# Reshaping a minibinder against HypA

Target, the archaeal hydrogenase maturation factor HypA: MHEWALAKGVISTALEVAEEKGATGIEKINIKIGSLQDVERDIFEYALGEISSGTLAEGSEMNIETVTAELECRVCGEEWEFDESKEELDEEETESIHFIPDLAHSYIRCPNCSSPDFKIEKGRGVWLDSVELRSDDSGS

Starting binder: GRETVNLRNVSLLPPANEYFVVFRRDENGKLVPRLMKEGEGEATEEDIREALREYYDDEEKRERVFRAIREKFWEAQQ

In silico complex, binder last:
Amino acid sequence: MHEWALAKGVISTALEVAEEKGATGIEKINIKIGSLQDVERDIFEYALGEISSGTLAEGSEMNIETVTAELECRVCGEEWEFDESKEELDEEETESIHFIPDLAHSYIRCPNCSSPDFKIEKGRGVWLDSVELRSDDSGS
Amino acid sequence: GRETVNLRNVSLLPPANEYFVVFRRDENGKLVPRLMKEGEGEATEEDIREALREYYDDEEKRERVFRAIREKFWEAQQ
């Protein structure tokens, strides 16, 4: 499952950062998921918990935020969000875009000029946005 | 103390991001989408089937997604 691989990547990265900083704990892990990504939230959260168990990341607060994809027409400059275009797609088209985000160019057209030539900003990928660390070995 | 480390440069992209769409004009001047695989040229049905097997465990979901892609790129244009 790709949710499990993504969760492993998140936890591994957070642990590497904590080690590099000499932290004694991880308080929060802030994660962003692009709206174009096909991530089953419950599976992803379960995997995060399982992978973090027994590590420095165990018990940390894990915050997950969805970031909507923003589209900008290269022909006329119109700007809109993926969620607006999604209303005109069927389930299979939407799932194919989640699988290969660039397929958006096959199904979506600029709402102003109908061009398939637009750029997609934000909303691709899963990334570790920030980690809040604890260092409790000073002063006592 | 507490320290926040910002990691905006760390992203985890699925393998399917190696595919992209270009538009080409056909012999009648009509723009037709082509599904490309980075570094390999035009993607094949087999490429997509293999990528789907790596991405989804659910066979029914794989077939639904494959059908949508096949309809767009490998069936007669309408």

The binder's first strand paired with the target strand around Val131, while its sheet and helices met the target's Phe99 to Tyr107 region. Every structure and outcome here came from computation, with nothing measured. Each mutant was compared with the parent sequence, the best design so far. Changed residues belong to the binder, and their contact partners to the target.

## Ala16Gly + Tyr55Leu

Loop residue Ala16 rested against Ile100, and helical Tyr55 against His2 and Phe99. Predicted affinity rose, and both changes entered the parent sequence. Gly16 only grazed the target, while Leu55 kept both partners and added a backbone hydrogen bond to His2. Binder Ile48 also reached Phe99, suggesting a better fit around that ring.

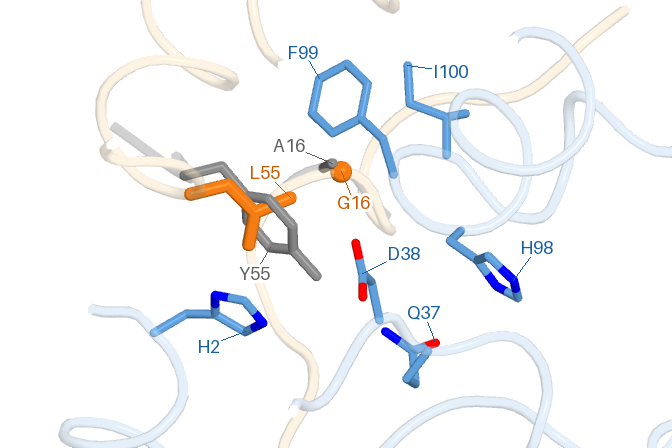
Tyr55Leu and Ala16Gly near His2, Phe99 and Ile100, with old side chains gray, new ones orange and target residues blue. Throughout, dashed lines are the polar contacts of just the one model drawn; the discussion ignores those that don't recur across predictions.

## Arg8Pro + Pro14Phe

In the loop, Arg8 formed a salt bridge with Asp129, and Pro14 touched Leu6 and Gln37. The mutant scored far below the parent sequence. Pro8 made no lasting contact, and Phe14 met His2, Gln37 and Asp38. Losing the charge pair or relocating a rigid proline may have unsettled the loop.

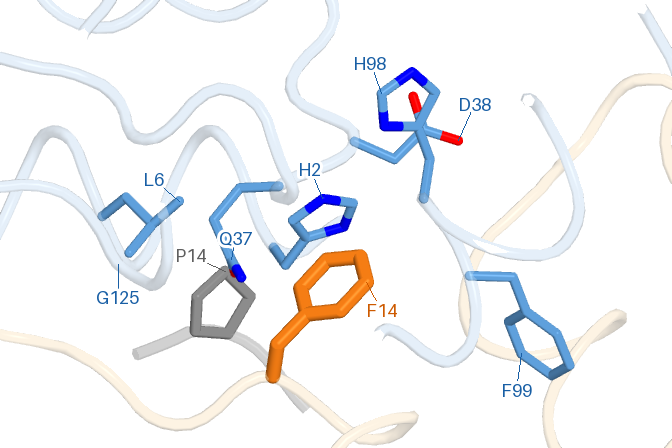
Pro14Phe beside target His2, Leu6, Gln37 and Asp38.

## Pro15Arg + Leu52Val

Pro15 brushed Phe99 from the loop, and Leu52 leaned on it from the first helix. Predicted affinity fell sharply. Arg15 found no stable partner. Val52 still reached Phe99, but binder Ile48 no longer did, so shorter valine may have loosened the cluster.

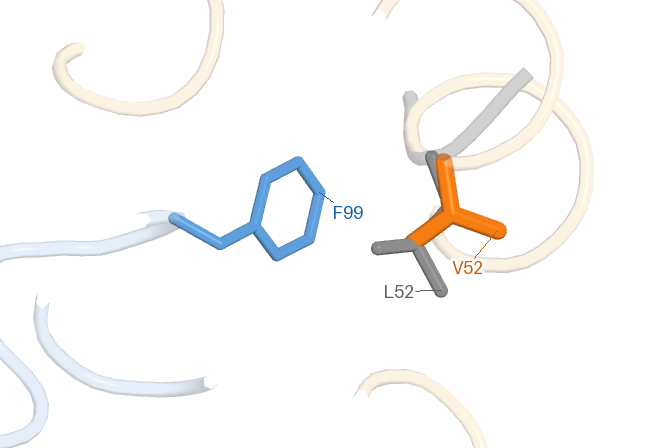
Leu52Val beside target Phe99.

## Val21Leu + Ala51Ile

Val21, in the second strand, touched Leu103 and hydrogen-bonded through its backbone to Asp102; helical Ala51 met Phe99. A large decrease in predicted affinity followed. Leu21 additionally reached His105 and Ser106, and Ile51 stayed on Phe99. The contacts offered no clear explanation, though crowding was possible.

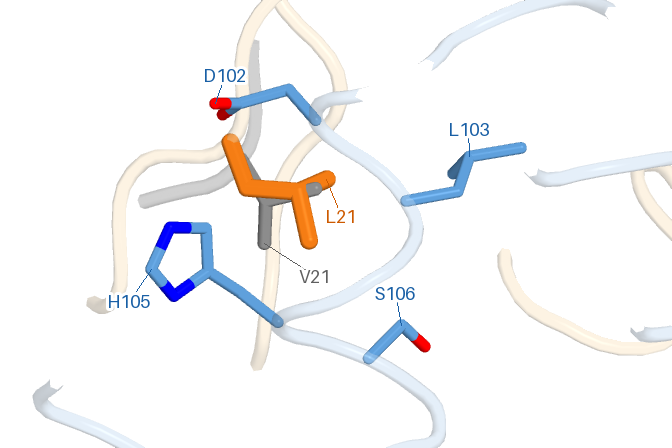
Val21Leu among target Asp102, Leu103, His105 and Ser106.

## Val21Ala + Ala68Val + Phe73Asn

Val21 and the second helix's Phe73 both contacted Leu103, while Ala68 skimmed Glu92 and Ser96. This mutant scored below the parent sequence. Val68 met Glu92, Glu93 and Tyr107, but Ala21 traded Leu103 for His105, and Asn73 hydrogen-bonded to Ser106 instead. Uncovering hydrophobic Leu103 probably hurt.

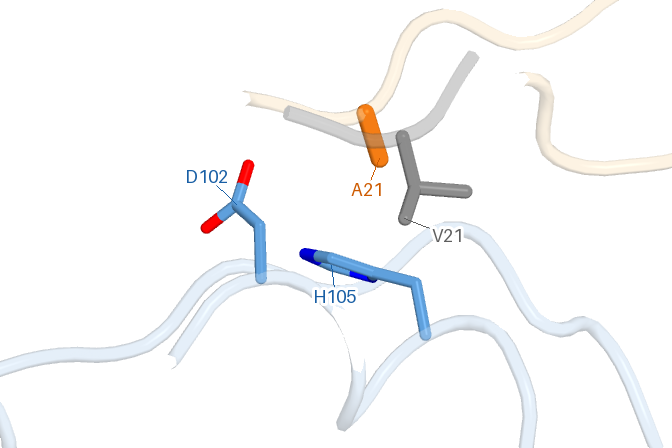
Val21Ala near target Asp102 and His105, with the old binder laid onto the new pose.

## Val5Ser + Arg64Glu

Val5, on the pairing strand, nestled against Val17 and Lys21; helical Arg64 touched Glu92 and formed a salt bridge with Glu95. Predicted affinity fell steeply. Ser5 kept only its backbone bond to Val131, and Glu64 put negative charge near Glu92. Lost packing and repulsion were both plausible causes.

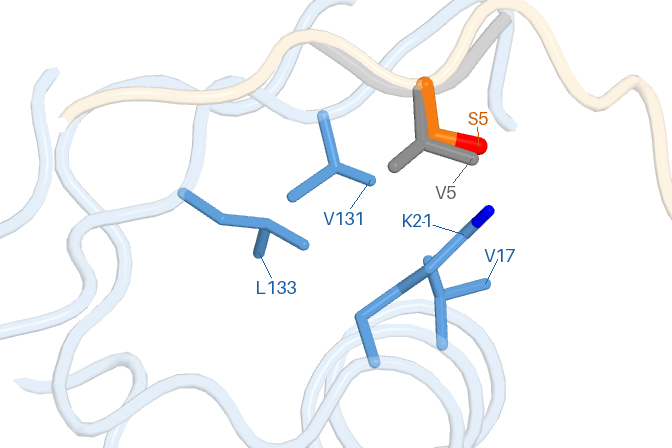
Val5Ser near target Val17, Lys21 and Val131.

## Phe23Asp + Tyr56Leu

Strand residue Phe23 grazed His105, and Tyr56, between the helices, hydrogen-bonded to Asp38. The mutant scored far below the parent sequence. It could not be reliably placed on the target, leaving the cause uncertain, although leucine lacks tyrosine's hydrogen-bonding hydroxyl.

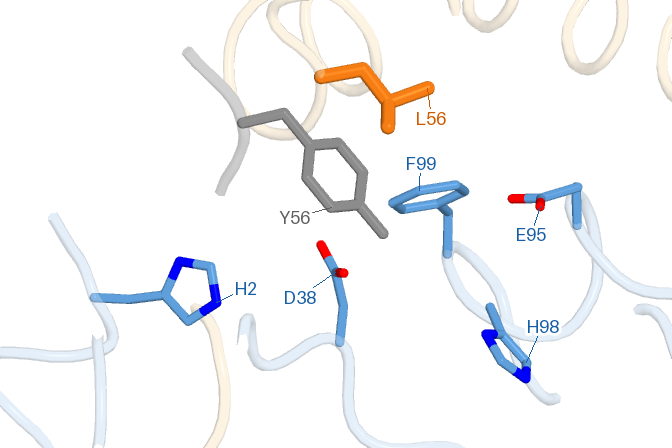
Tyr56Leu near target His2, Asp38 and Phe99.

## Asn6Arg + Ser11Arg

Strand residue Asn6 lightly touched Asp129 and Ser130, as loop residue Ser11 did Val126 and Trp127. Predicted affinity increased, and both changes were carried forward. Arg6 remained peripheral, whereas Arg11 lay against Trp127 and hydrogen-bonded to Arg124's backbone. Arginine suits aromatic faces, so this contact may have helped.

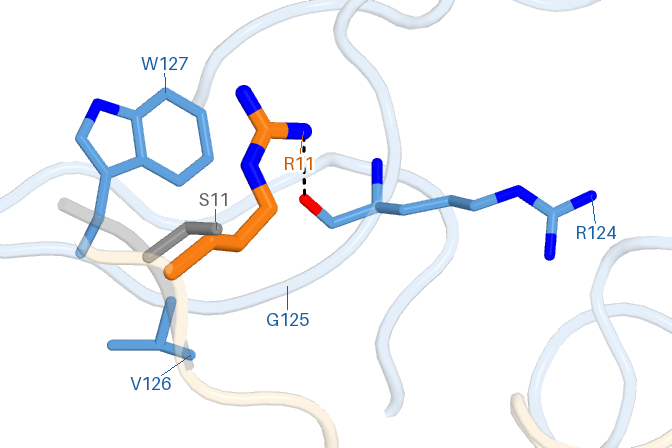
Ser11Arg beside target Arg124 and Trp127.

## Leu7Trp + Pro14Leu + Gly16Leu

Leu7 contacted Leu128 and Ser130 and paired backbones with Asp129. Pro14 met His2, Leu6 and Gln37, and Gly16 skimmed Phe99 to Pro101. Predicted affinity decreased greatly. Leu16 reached Phe99, but Leu14 only brushed Leu6, and Trp7 lost the backbone bond while touching Val17 and Asp129. Extra bulk may have displaced strand and loop.

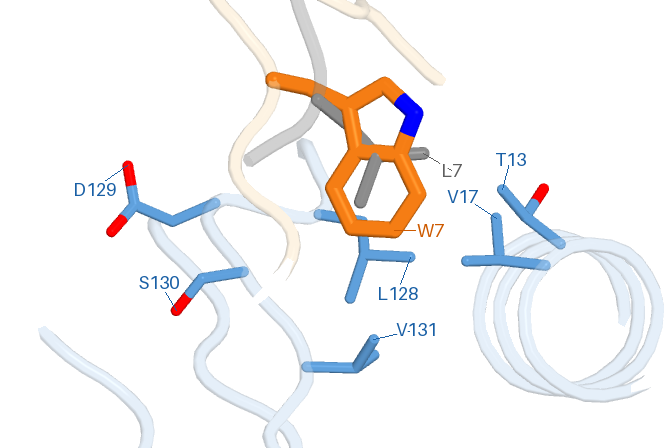
Leu7Trp near target Val17, Leu128 and Asp129.

## Arg11Ser + Leu55Tyr + Tyr56Phe

Arg11 engaged Arg124 and Trp127, Leu55 met His2 and Phe99, and Tyr56 bonded to Asp38. Predicted affinity fell. Tyr55 added hydrogen bonds to the backbones of Asp38 and His98, but Ser11 made only glancing contact, and Phe56 exchanged Asp38 for Phe99. Those losses may have outweighed the new bonds.

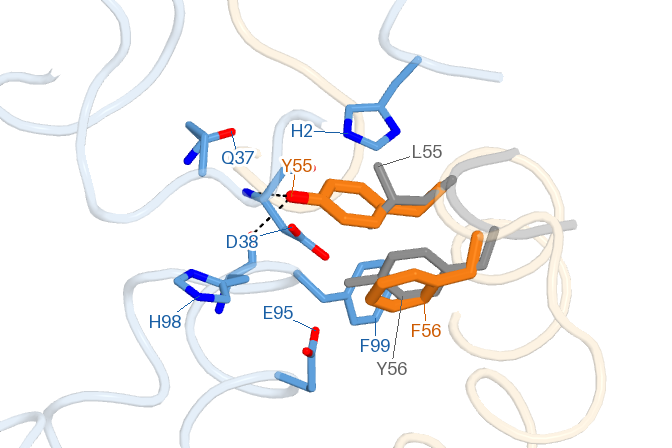
Leu55Tyr and Tyr56Phe near target His2, Asp38, His98 and Phe99.

## Ile69Tyr + Lys72Gln

On the second helix, Ile69 touched Phe99 and Leu103, while Lys72 lay along Ser106 and Tyr107, bonding to the former's backbone. The pair scored below the parent sequence. Tyr69 added Ile100 and a bond to Ser96's backbone; Gln72 hydrogen-bonded to Ser106 and Tyr107. These contacts left the decline unexplained.

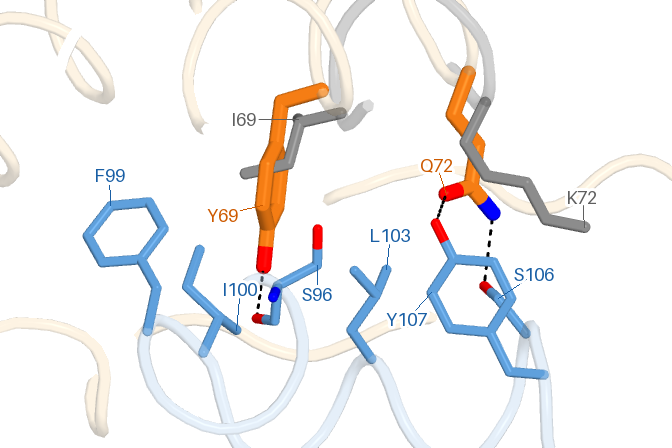
Ile69Tyr and Lys72Gln near target Ser96, Phe99, Ser106 and Tyr107.

## Arg11Trp + Lys61Tyr

Arg11 touched Trp127 and bonded to Arg124's backbone, while helical Lys61 formed a salt bridge with Asp38. Predicted affinity fell a long way. Trp11 kept only Trp127, and Tyr61 hydrogen-bonded to Glu95 instead. A neutral ring was perhaps a poor substitute for lysine on this acidic surface.

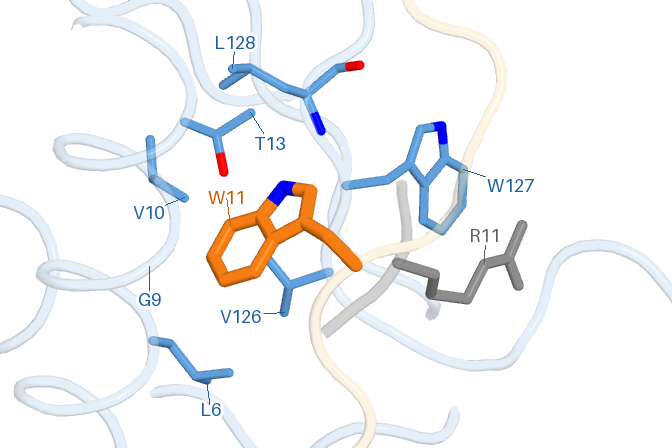
Arg11Trp near target Val126 and Trp127.

## Val10Gln + Arg11Pro + Leu12Ile

Val10 skimmed Val126 to Leu128, and Arg11 engaged Arg124 and Trp127. Leu12 sat against Leu6, Gly9 and Val10 of the target, pairing backbones with Val126. The mutant scored above the parent sequence and replaced it. Gln10 grazed Trp127, Pro11 rested on Gly125 and Trp127, and Ile12 preserved leucine's contacts. Proline may have stiffened the loop in a suitable shape.

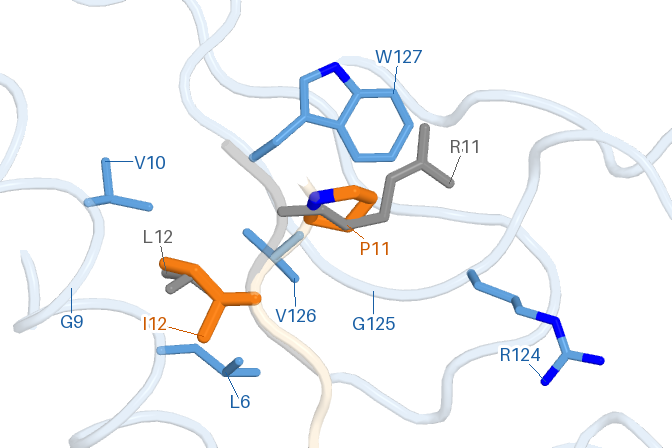
Leu12Ile and Arg11Pro near target Leu6, Gly125, Val126 and Trp127.

## Gly1His + Val21Tyr

Gly1 made backbone bonds to Ser135 and Asp137, and Val21 touched Leu103 and bonded to Asp102. Predicted affinity decreased sharply. His1 lost Asp137; Tyr21 gained His105 and a bond to Ser106 but left Leu103. Valine's compact shape may simply have fitted better.

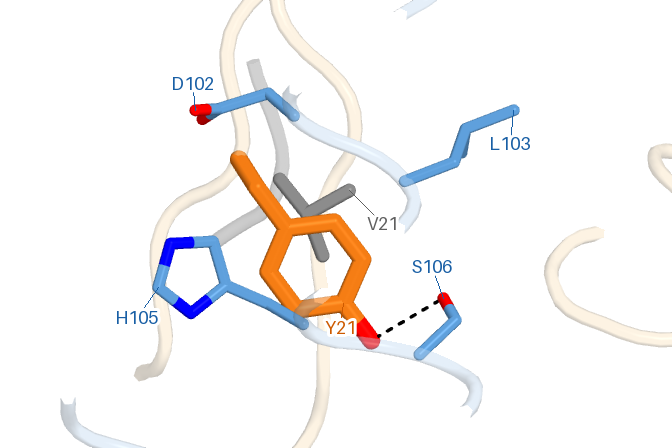
Val21Tyr among target Asp102, Leu103, His105 and Ser106.

## Arg6Val + Leu35Phe + Glu54Ala

Arg6 brushed Asp129 and Ser130, third-strand Leu35 contacted Ile100, and helical Glu54 grazed Met1 and His2. Together the changes scored far below the parent sequence. Val6 stayed peripheral, Phe35 added Leu103, and Ala54 lost contact. Binder Leu55 and Tyr56 lost their bonds to His2 and Asp38, suggesting a costly shift nearby.

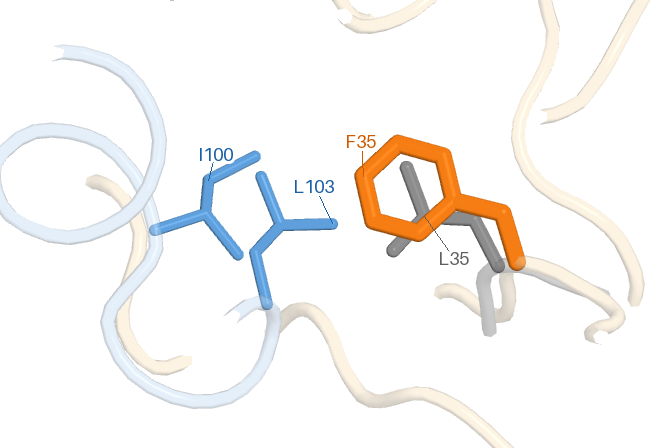
Leu35Phe beside target Ile100 and Leu103.

## Pro11Val + Pro14Met

Pro11 rested on Gly125 and Trp127, and Pro14 on His2 and Gln37. The fall in predicted affinity was large. Both replacements kept those partners, so the cause may have been lost backbone rigidity.

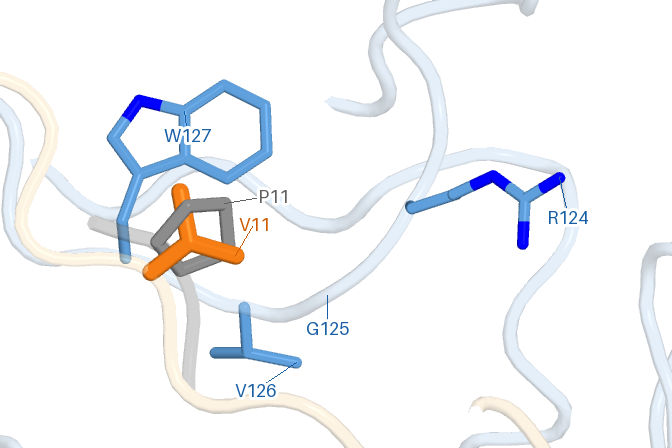
Pro11Val beside target Gly125 and Trp127.

## The resulting design

The best design combined Asn6Arg, Val10Gln, Ser11Pro, Leu12Ile, Ala16Gly and Tyr55Leu. It scored far above the start, with a confidently predicted interface.

Final binder: GRETVRLRNQPILPPGNEYFVVFRRDENGKLVPRLMKEGEGEATEEDIREALRELYDDEEKRERVFRAIREKFWEAQQ

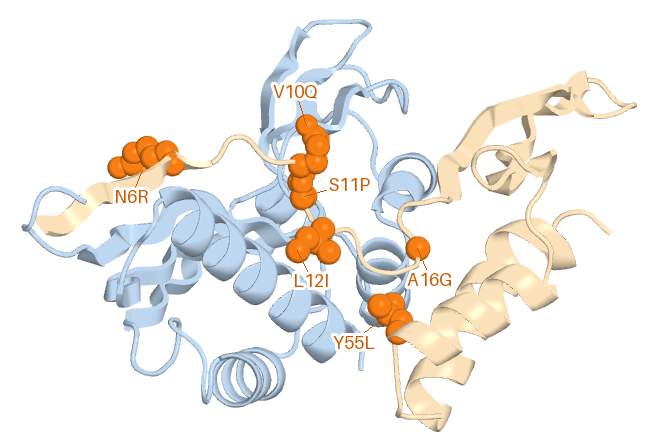
The final complex, with the target pale blue, the binder pale orange and side chains differing from the start as orange spheres.

## What HypA asks of a binder

Because changes came in groups, individual preferences remained inferences. The predictions favored a strand paired with the target's Asp129 to Ser135, carrying modest hydrophobic side chains at binder positions 5 and 7. In the following loop, they favored prolines at 11 and 14, with Ile12 against the target's first helix.

Target Phe99 was best surrounded by aliphatic binder residues: Ile48, Ala51, Leu52, Leu55, Val65 and Ile69. Target Leu103 suited binder Val21, Ile69 and Phe73. Around these patches, the predictions favored binder Tyr56's hydroxyl and Lys61's positive charge near target Asp38, and binder Arg64 near target Glu95.

They disfavored removing the loop's prolines, resizing binder Val21, placing negative charge near target Glu92, and adding bulk merely to gain contacts.